# A minibinder against a Bacillaceae gamma-glutamylcyclotransferase family protein

Target sequence: MNKHLVFVYGTLRANQGNHHFLRTASIIAQHSWTTGKLYNVGCGYPAMTLEHGSKVYGELYKVSDEVLVQLDMLEDYQKDNLENGLYDRTVRTVYTNDQVHDAILYFFTMEQVKFLRQIKSGDWVADQSKGHRL

Starting binder: MEEFKEKQKKAFEEELKYFKKLINKDGELSKKLKNLANKLDKAKDEFEEVVEEIEGNSPEEQEEYFEKQDIVFRKILILMAIIEQYIKALK

Modelled complex:
């Protein structure tokens, strides 16, 4: 049963390499955004921070307990052992065209992004498709 | 499929060896890098454990472990990318 609202902004988005983890999820919004900054980690992956002053664009899904466990594993979120994990997880306000939601998202700390390049557009898919104009 | 995953494993192990050599060359620069290298070593151990589970289980159970293997491999790639940026920035 799908009951967790999750905002995805990178490789979990539609037509991206990890979207298959959401194969049983219900799509809530194809176009959504939250406050934060987006960074290029390298090797085809992004990460966002919770910084003010920019937007991160993404998609909103409703997922089961089982899928949420898989996402926590994928992002290496270790609730009681954050220093040994990779991504952290929180609940943030996410905006769509006509609604406001509280949704789960995965993020990096400022220390983790210190030497990473910001994607100023805040849109991973748009940034990845710059070579596919036509 | 098994040949492709083994090829990825081999390439990963060579890159890990390279990063460990870079980290070990500089004691002071390396405090943050040592922490990242420790995470990378733990991820390598996790990867090896998943490989052992695959080899020790029936074909019906192996598909679950292949997905877990892919997840751990992704973590390793991300850690290596972060380490590379740290090294580049501190030169």

All structures and binding effects described here were computed, not measured.

## The central patch around target Tyr45 and Tyr87

Trial 1 introduced p.Lys32Ala and p.Asn38Arg into the binder's second helix, and p.Leu77Met and p.Ile78Glu into its third. Lys32 had formed a salt bridge with target Glu111, Asn38 had lacked a steady partner, Leu77 had grazed target Cys43 and Tyr45, and Ile78 had rested against target Tyr45 and Leu86.

Predicted affinity increased, and this design became the baseline. Glu78 kept isoleucine's partners, reached target Val41 and Tyr87, and hydrogen-bonded to the latter. Arg38 hydrogen-bonded to target Asn84 and the Glu83 backbone, Met77 settled against target Cys43, and Ala32 still touched target Glu111. The new hydrogen bonds may have outweighed the lost salt bridge, although no substitution was isolated.

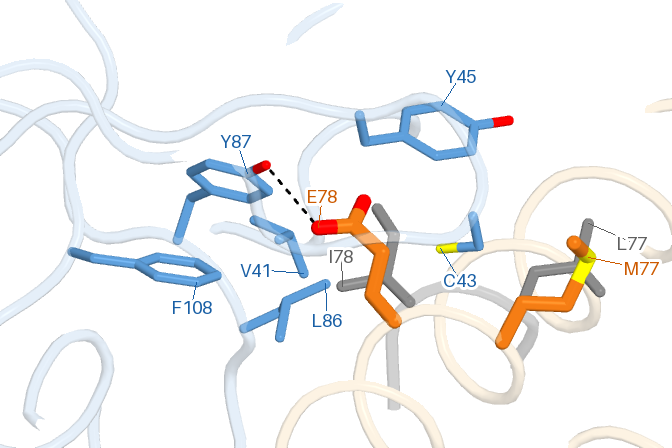
Binder p.Ile78Glu and p.Leu77Met with target Cys43, Tyr45 and Tyr87; old side chains are gray, new ones orange and target residues blue. Dashes in these pictures mark polar contacts in a single prediction; the text goes by what most predictions agree on, which may be fewer bonds.

Trial 2 combined p.Lys42Glu, p.Glu67Thr, p.Ile71Phe and p.Glu78Asp. On the target, Lys42 had hydrogen-bonded to Asn84, Glu67 had touched Phe21, Ile71 had met Met73 and Leu74, and Glu78 had occupied the central patch. The modelled interaction became much weaker, with no reliable binding arrangement. Aspartate, one carbon shorter, may have fallen short of target Tyr87.

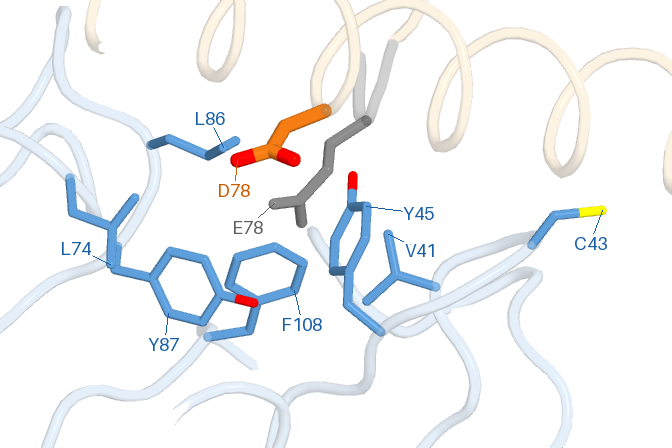
Binder p.Glu78Asp with target Tyr45, Leu86 and Tyr87.

Trial 3 paired p.Ile71Phe, beside target Met73 and Leu74, with p.Glu78Met, at the hydrogen bond to target Tyr87. Predicted affinity decreased. Phe71 additionally reached target Phe21, while Met78 kept glutamate's neighbours but not its hydrogen bond. Binder Arg74 gained a hydrogen bond to target Asn18 but lost its salt bridge with target Glu75. Nonpolar contact apparently did not compensate for the polar losses.

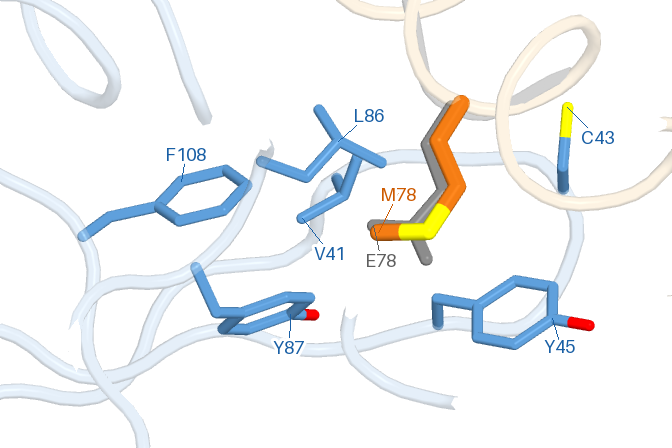
Binder p.Glu78Met with target Val41, Tyr45 and Tyr87.

Trial 4 made p.Ala32Met, p.Arg74Lys, p.Met77Tyr and p.Glu78Asp. Ala32 had touched target Glu111, and Met77 target Cys43. Arg74 had engaged target Tyr45, Glu75 and the Leu74 backbone, and, like Glu78, had hydrogen-bonded to target Tyr87. Predicted affinity fell sharply, leaving the binder's placement uncertain. Shortening both partners of that tyrosine was one possible cause.

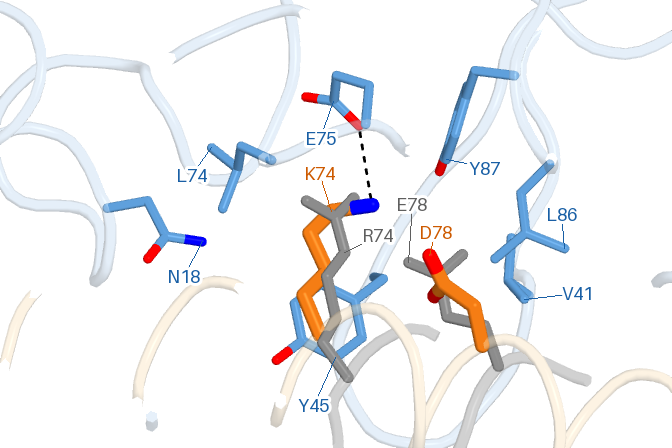
Binder p.Arg74Lys and p.Glu78Asp with target Tyr45, Glu75 and Tyr87.

## The surface around target Phe108 and Phe115

In trial 5, p.Glu46Lys changed a second-helix residue without steady target contacts, and p.Gln85Tyr changed a third-helix residue lying against target Phe115 and Leu116. The modelled interaction weakened greatly, and no dependable complex emerged. A rigid aromatic ring may have been too bulky there, although the charge reversal could also have mattered.

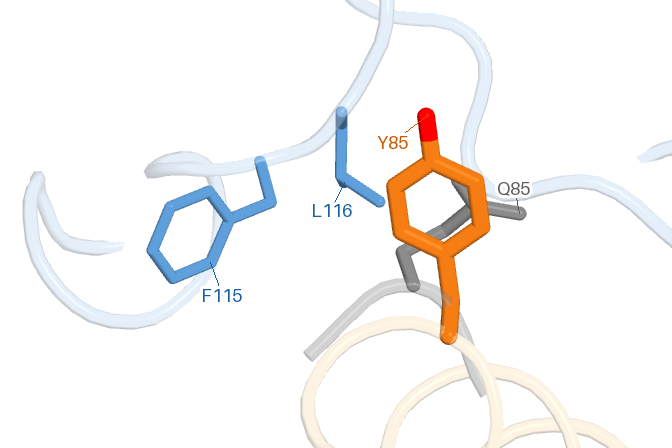
Binder p.Gln85Tyr, laid onto the earlier design's pose, with target Phe115 and Leu116.

Trial 6 joined p.Glu46Tyr, again without a steady partner to lose, to p.Ile82Ser, where isoleucine had touched target Val41 and Phe108. A large decrease in predicted affinity followed, with the geometry unresolved. Small, polar serine probably covered those hydrophobic side chains poorly.

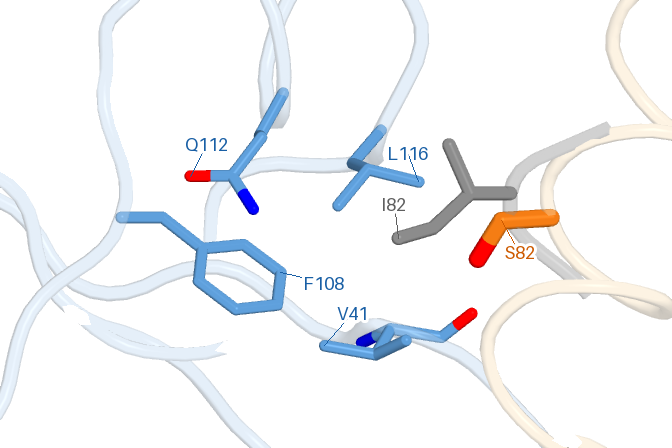
Binder p.Ile82Ser with target Val41 and Phe108.

Trial 7 comprised p.Ile71Leu, p.Glu78Met, p.Gln85Tyr and p.Ala89Arg. Ile71 had met target Met73 and Leu74, Glu78 the central patch, and both Gln85 and Ala89 target Phe115. The modelled interaction was far weaker and could not be located reliably. Crowding at that phenylalanine may have compounded the removal of Glu78's hydrogen bond.

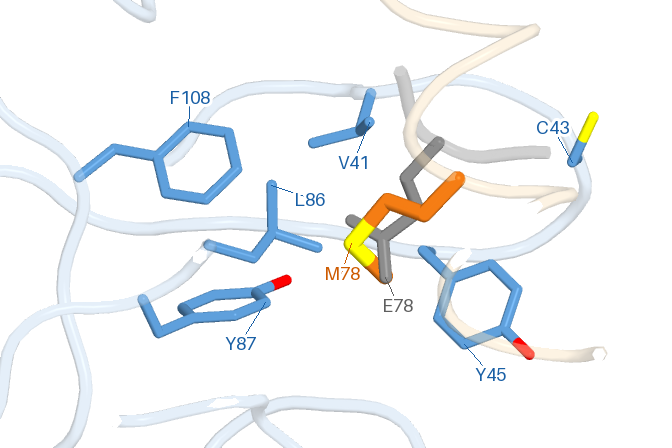
Binder p.Glu78Met with target Tyr45, Leu86 and Tyr87.

## Along the binder's third helix

Trial 8 tested p.Glu67Ala and p.Met77Arg, whose original residues had touched target Phe21 and Cys43, respectively. Predicted affinity was essentially unchanged, and the baseline was kept. Ala67 had no steady partner, whereas Arg77 stayed against target Cys43 and hydrogen-bonded to its backbone. Either the loss and gain cancelled, or neither mattered much.

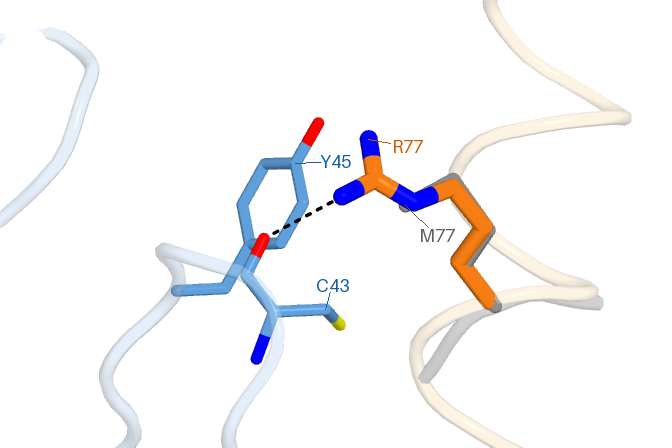
Binder p.Met77Arg with target Cys43 and Tyr45.

Trial 9 brought together p.Asp70Ile, at a position with no steady target contact, and p.Gln85Ala, facing target Phe115 and Leu116. The modelled interaction got stronger, and both substitutions entered the baseline. Ile70 found no steady partner, and Ala85 retained only target Phe115, so the contacts did not explain the gain. Both new residues generally favour helices more than their predecessors, which may have helped.

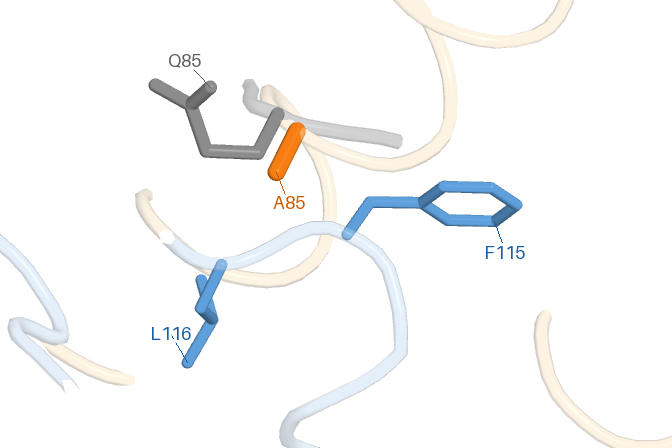
Binder p.Gln85Ala with target Phe115 and Leu116.

Trial 10 carried p.Arg74Lys, p.Glu78Arg, p.Leu79Met and p.Ala89Val. On the target, Arg74 had engaged Tyr45 and Glu75, Glu78 had hydrogen-bonded to Tyr87, Leu79 had touched Leu86, and Ala89 had faced Phe115. Predicted affinity dropped steeply, without a trustworthy structure. Among several possible causes, arginine at 78 replaced a hydrogen-bond acceptor with a larger, oppositely charged donor.

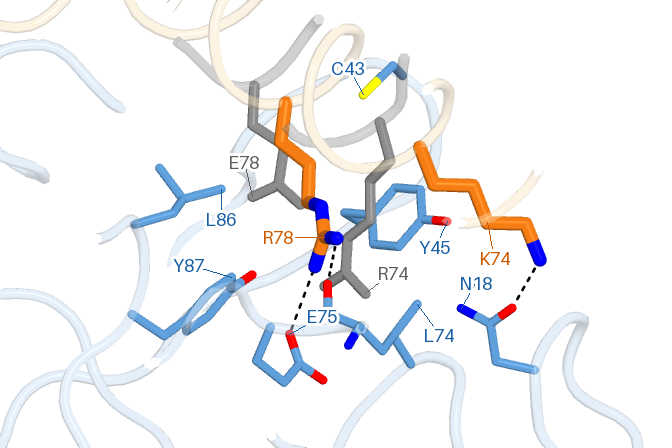
Binder p.Glu78Arg and p.Arg74Lys with target Tyr45, Glu75 and Tyr87.

Trial 11 made two hydrophobic exchanges, p.Leu79Ile against target Leu86 and p.Ala89Leu against target Phe115. The modelled interaction became much weaker, and its geometry uncertain. Shape probably mattered, since isoleucine branches closer to the backbone than leucine, and leucine needs more room than alanine.

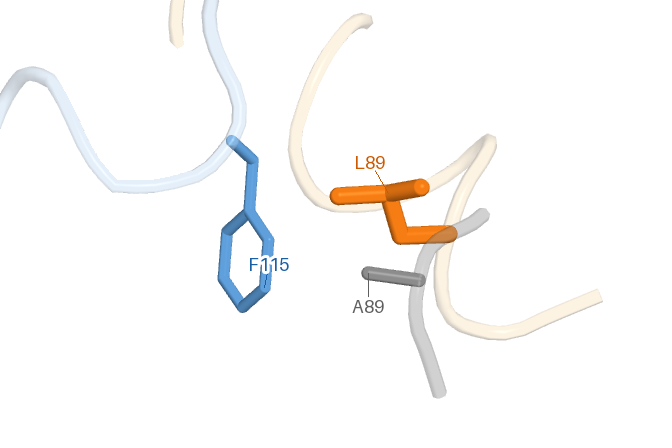
Binder p.Ala89Leu with target Phe115.

Trial 12 placed glutamine at two sites through p.Glu67Gln and p.Leu79Gln, where the binder had touched target Phe21 and Leu86. Predicted affinity decreased greatly, and no convincing complex formed. Because position 67 had accepted alanine in trial 8, suspicion fell mainly on the polar amide facing target Leu86.

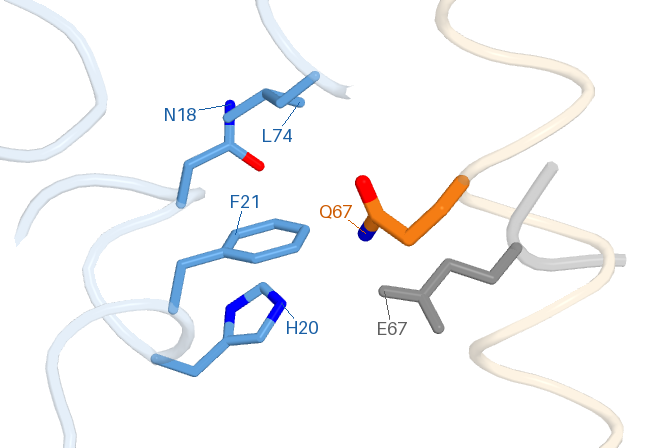
Binder p.Glu67Gln with target His20 and Phe21.

## Polar contacts and the rim

Trial 13 combined p.Arg38Tyr, p.Lys39Glu, p.Arg74Ala and p.Tyr86Phe. Arg38 and Lys39 had hydrogen-bonded to the target's Glu83–Gly85 loop, and Arg74 had paired with target Glu75. Tyr86 had hydrogen-bonded to the target's Glu111 backbone while touching its Lys114 and Phe115. The modelled interaction weakened drastically, with no settled placement. Removing positive charges and hydrogen-bond donors together probably suited these acidic surroundings badly.

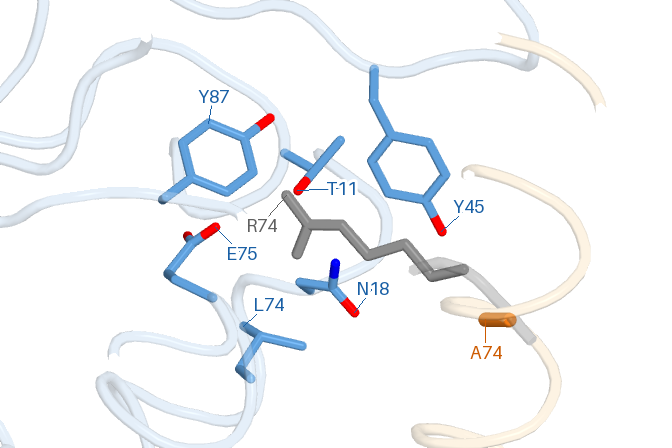
Binder p.Arg74Ala, laid onto the earlier design's pose, with target Tyr45 and Glu75.

Trial 14 introduced p.Glu67Trp, p.Glu78Val, p.Ile82Tyr and p.Tyr86Met. The original residues had met, respectively, target Phe21, the central patch, Phe108 and Gln112, and the Glu111–Phe115 stretch. Predicted affinity was far lower, and the complex ill defined. Neither valine nor methionine could be expected to preserve the hydrogen bonds, and the new rings may have crowded the interface.

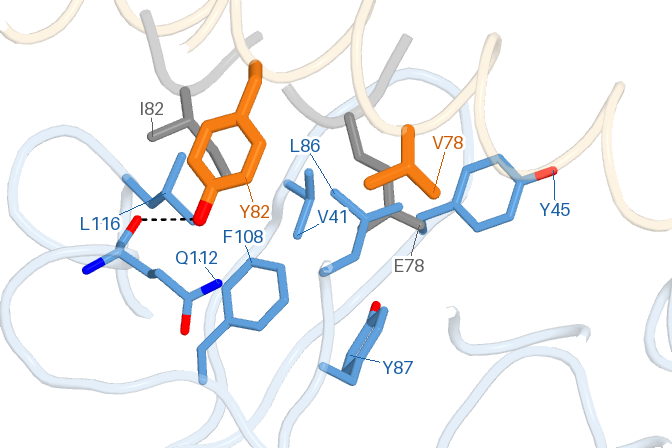
Binder p.Glu78Val and p.Ile82Tyr with target Tyr87, Phe108 and Gln112.

Trial 15 comprised p.Met77Ser, beside target Cys43, and p.Ala85Lys, p.Tyr86Phe and p.Ala89Leu, all bordering target Phe115. A much weaker modelled interaction resulted, without interpretable contacts. Plausible causes included the enlarged alanine positions and the missing tyrosine hydroxyl, the likely donor to the target's Glu111 backbone.

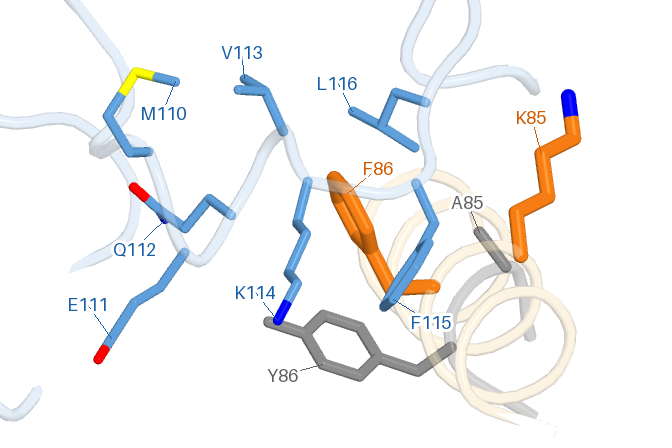
Binder p.Tyr86Phe and p.Ala85Lys, laid onto the earlier design's pose, with target Glu111 and Phe115.

Trial 16 paired p.Lys42Arg, next to target Asn84, with p.Ala89Ile, next to target Phe115. Predicted affinity decreased sharply, and the binder could not be placed with confidence. Since arginine preserved the charge, extra bulk at 89 seemed the likelier cause, consistent with every earlier enlargement there.

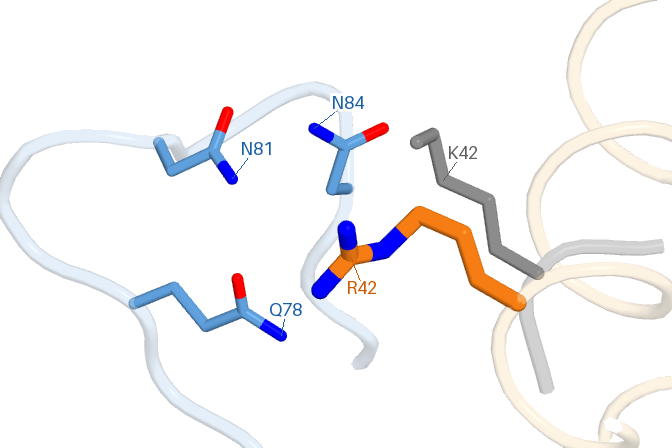
Binder p.Lys42Arg with target Asn81 and Asn84.

## Beside target Leu74 and Glu75

Trial 17 made p.Ile71Ala and p.Arg74Lys. Ile71 had touched target Leu74, while Arg74 had lain against target Tyr45 and formed a salt bridge with target Glu75. Predicted affinity increased, making this the baseline. Lys74 kept both interactions and added target Leu74, and Ala71 met target Met73 and Leu74. Binder Lys68 and Ile70 reached target Met73 and Phe21, respectively, although binder Lys42 and Lys75 lost contacts with target Asn84. Smaller side chains may have let the helix sit closer. The decreases in trials 4 and 10 thus probably owed more to the substitutions accompanying p.Arg74Lys.

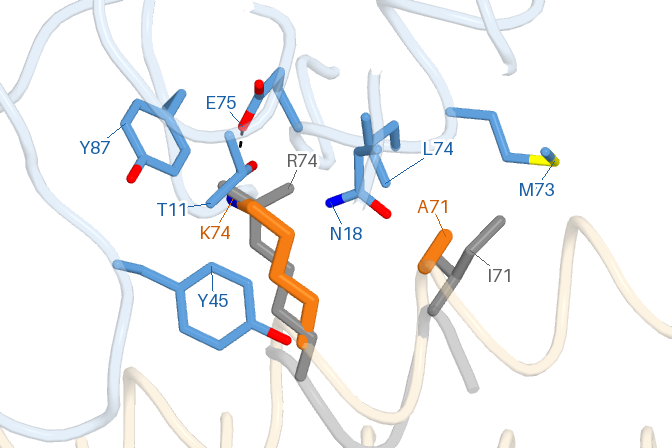
Binder p.Arg74Lys and p.Ile71Ala with target Tyr45, Met73, Leu74 and Glu75.

Trial 18 combined p.Lys39Ser, p.Lys74Leu, p.Glu78Met and p.Ala85Tyr. On the target, Lys39 had hydrogen-bonded to the Glu83 and Gly85 backbones, Lys74 had paired with Glu75, and Ala85 had touched Phe115. Glu78 had hydrogen-bonded to target Tyr87 while lying near the like charge of target Glu75. The modelled interaction got far weaker, with no credible arrangement. Any relief of repulsion was probably outweighed by lost polar bonds and added bulk.

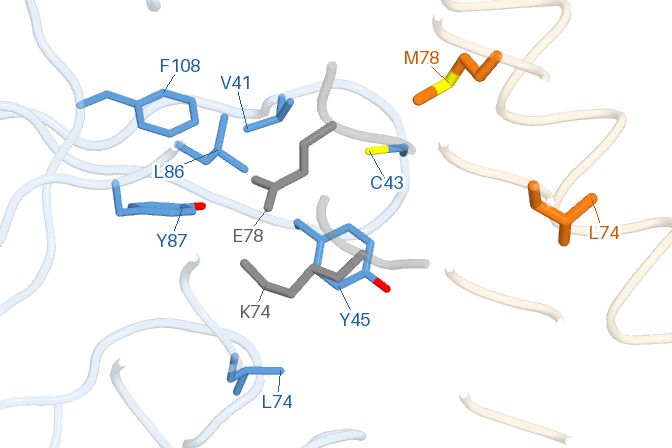
Binder p.Glu78Met and p.Lys74Leu, laid onto the earlier design's pose, with target Tyr45, Leu74 and Tyr87.

## The interface as a whole

The best design came from trial 17 and carried the substitutions of trials 1, 9 and 17. Its interface was confidently modelled, and its predicted affinity far exceeded that of the starting binder.

Final binder: MEEFKEKQKKAFEEELKYFKKLINKDGELSKALKNLARKLDKAKDEFEEVVEEIEGNSPEEQEEYFEKQIAVFKKIMELMAIIEAYIKALK

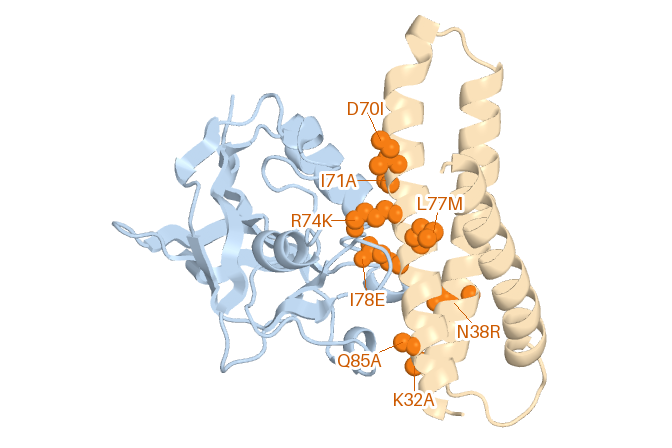
The final complex, with the target pale blue, the binder pale orange and side chains differing from the start as orange spheres.

The predictions favoured a third helix with glutamate at 78, long enough to hydrogen-bond to target Tyr87, and a positive residue at 74 to pair with target Glu75. Binder Leu79 and Ile82 supplied hydrophobic contact with target Leu86 and Phe108, while binder Arg38, Lys39 and Tyr86 hydrogen-bonded to the rim. Alanine suited position 71, facing target Met73 and Leu74, and positions 85 and 89, facing target Phe115.

The predictions argued against bulk at 85 or 89, an uncharged residue at 74, and replacing Glu78, Leu79, Ile82 or Tyr86. Because substitutions always came in groups, these preferences remained inferences about individual positions.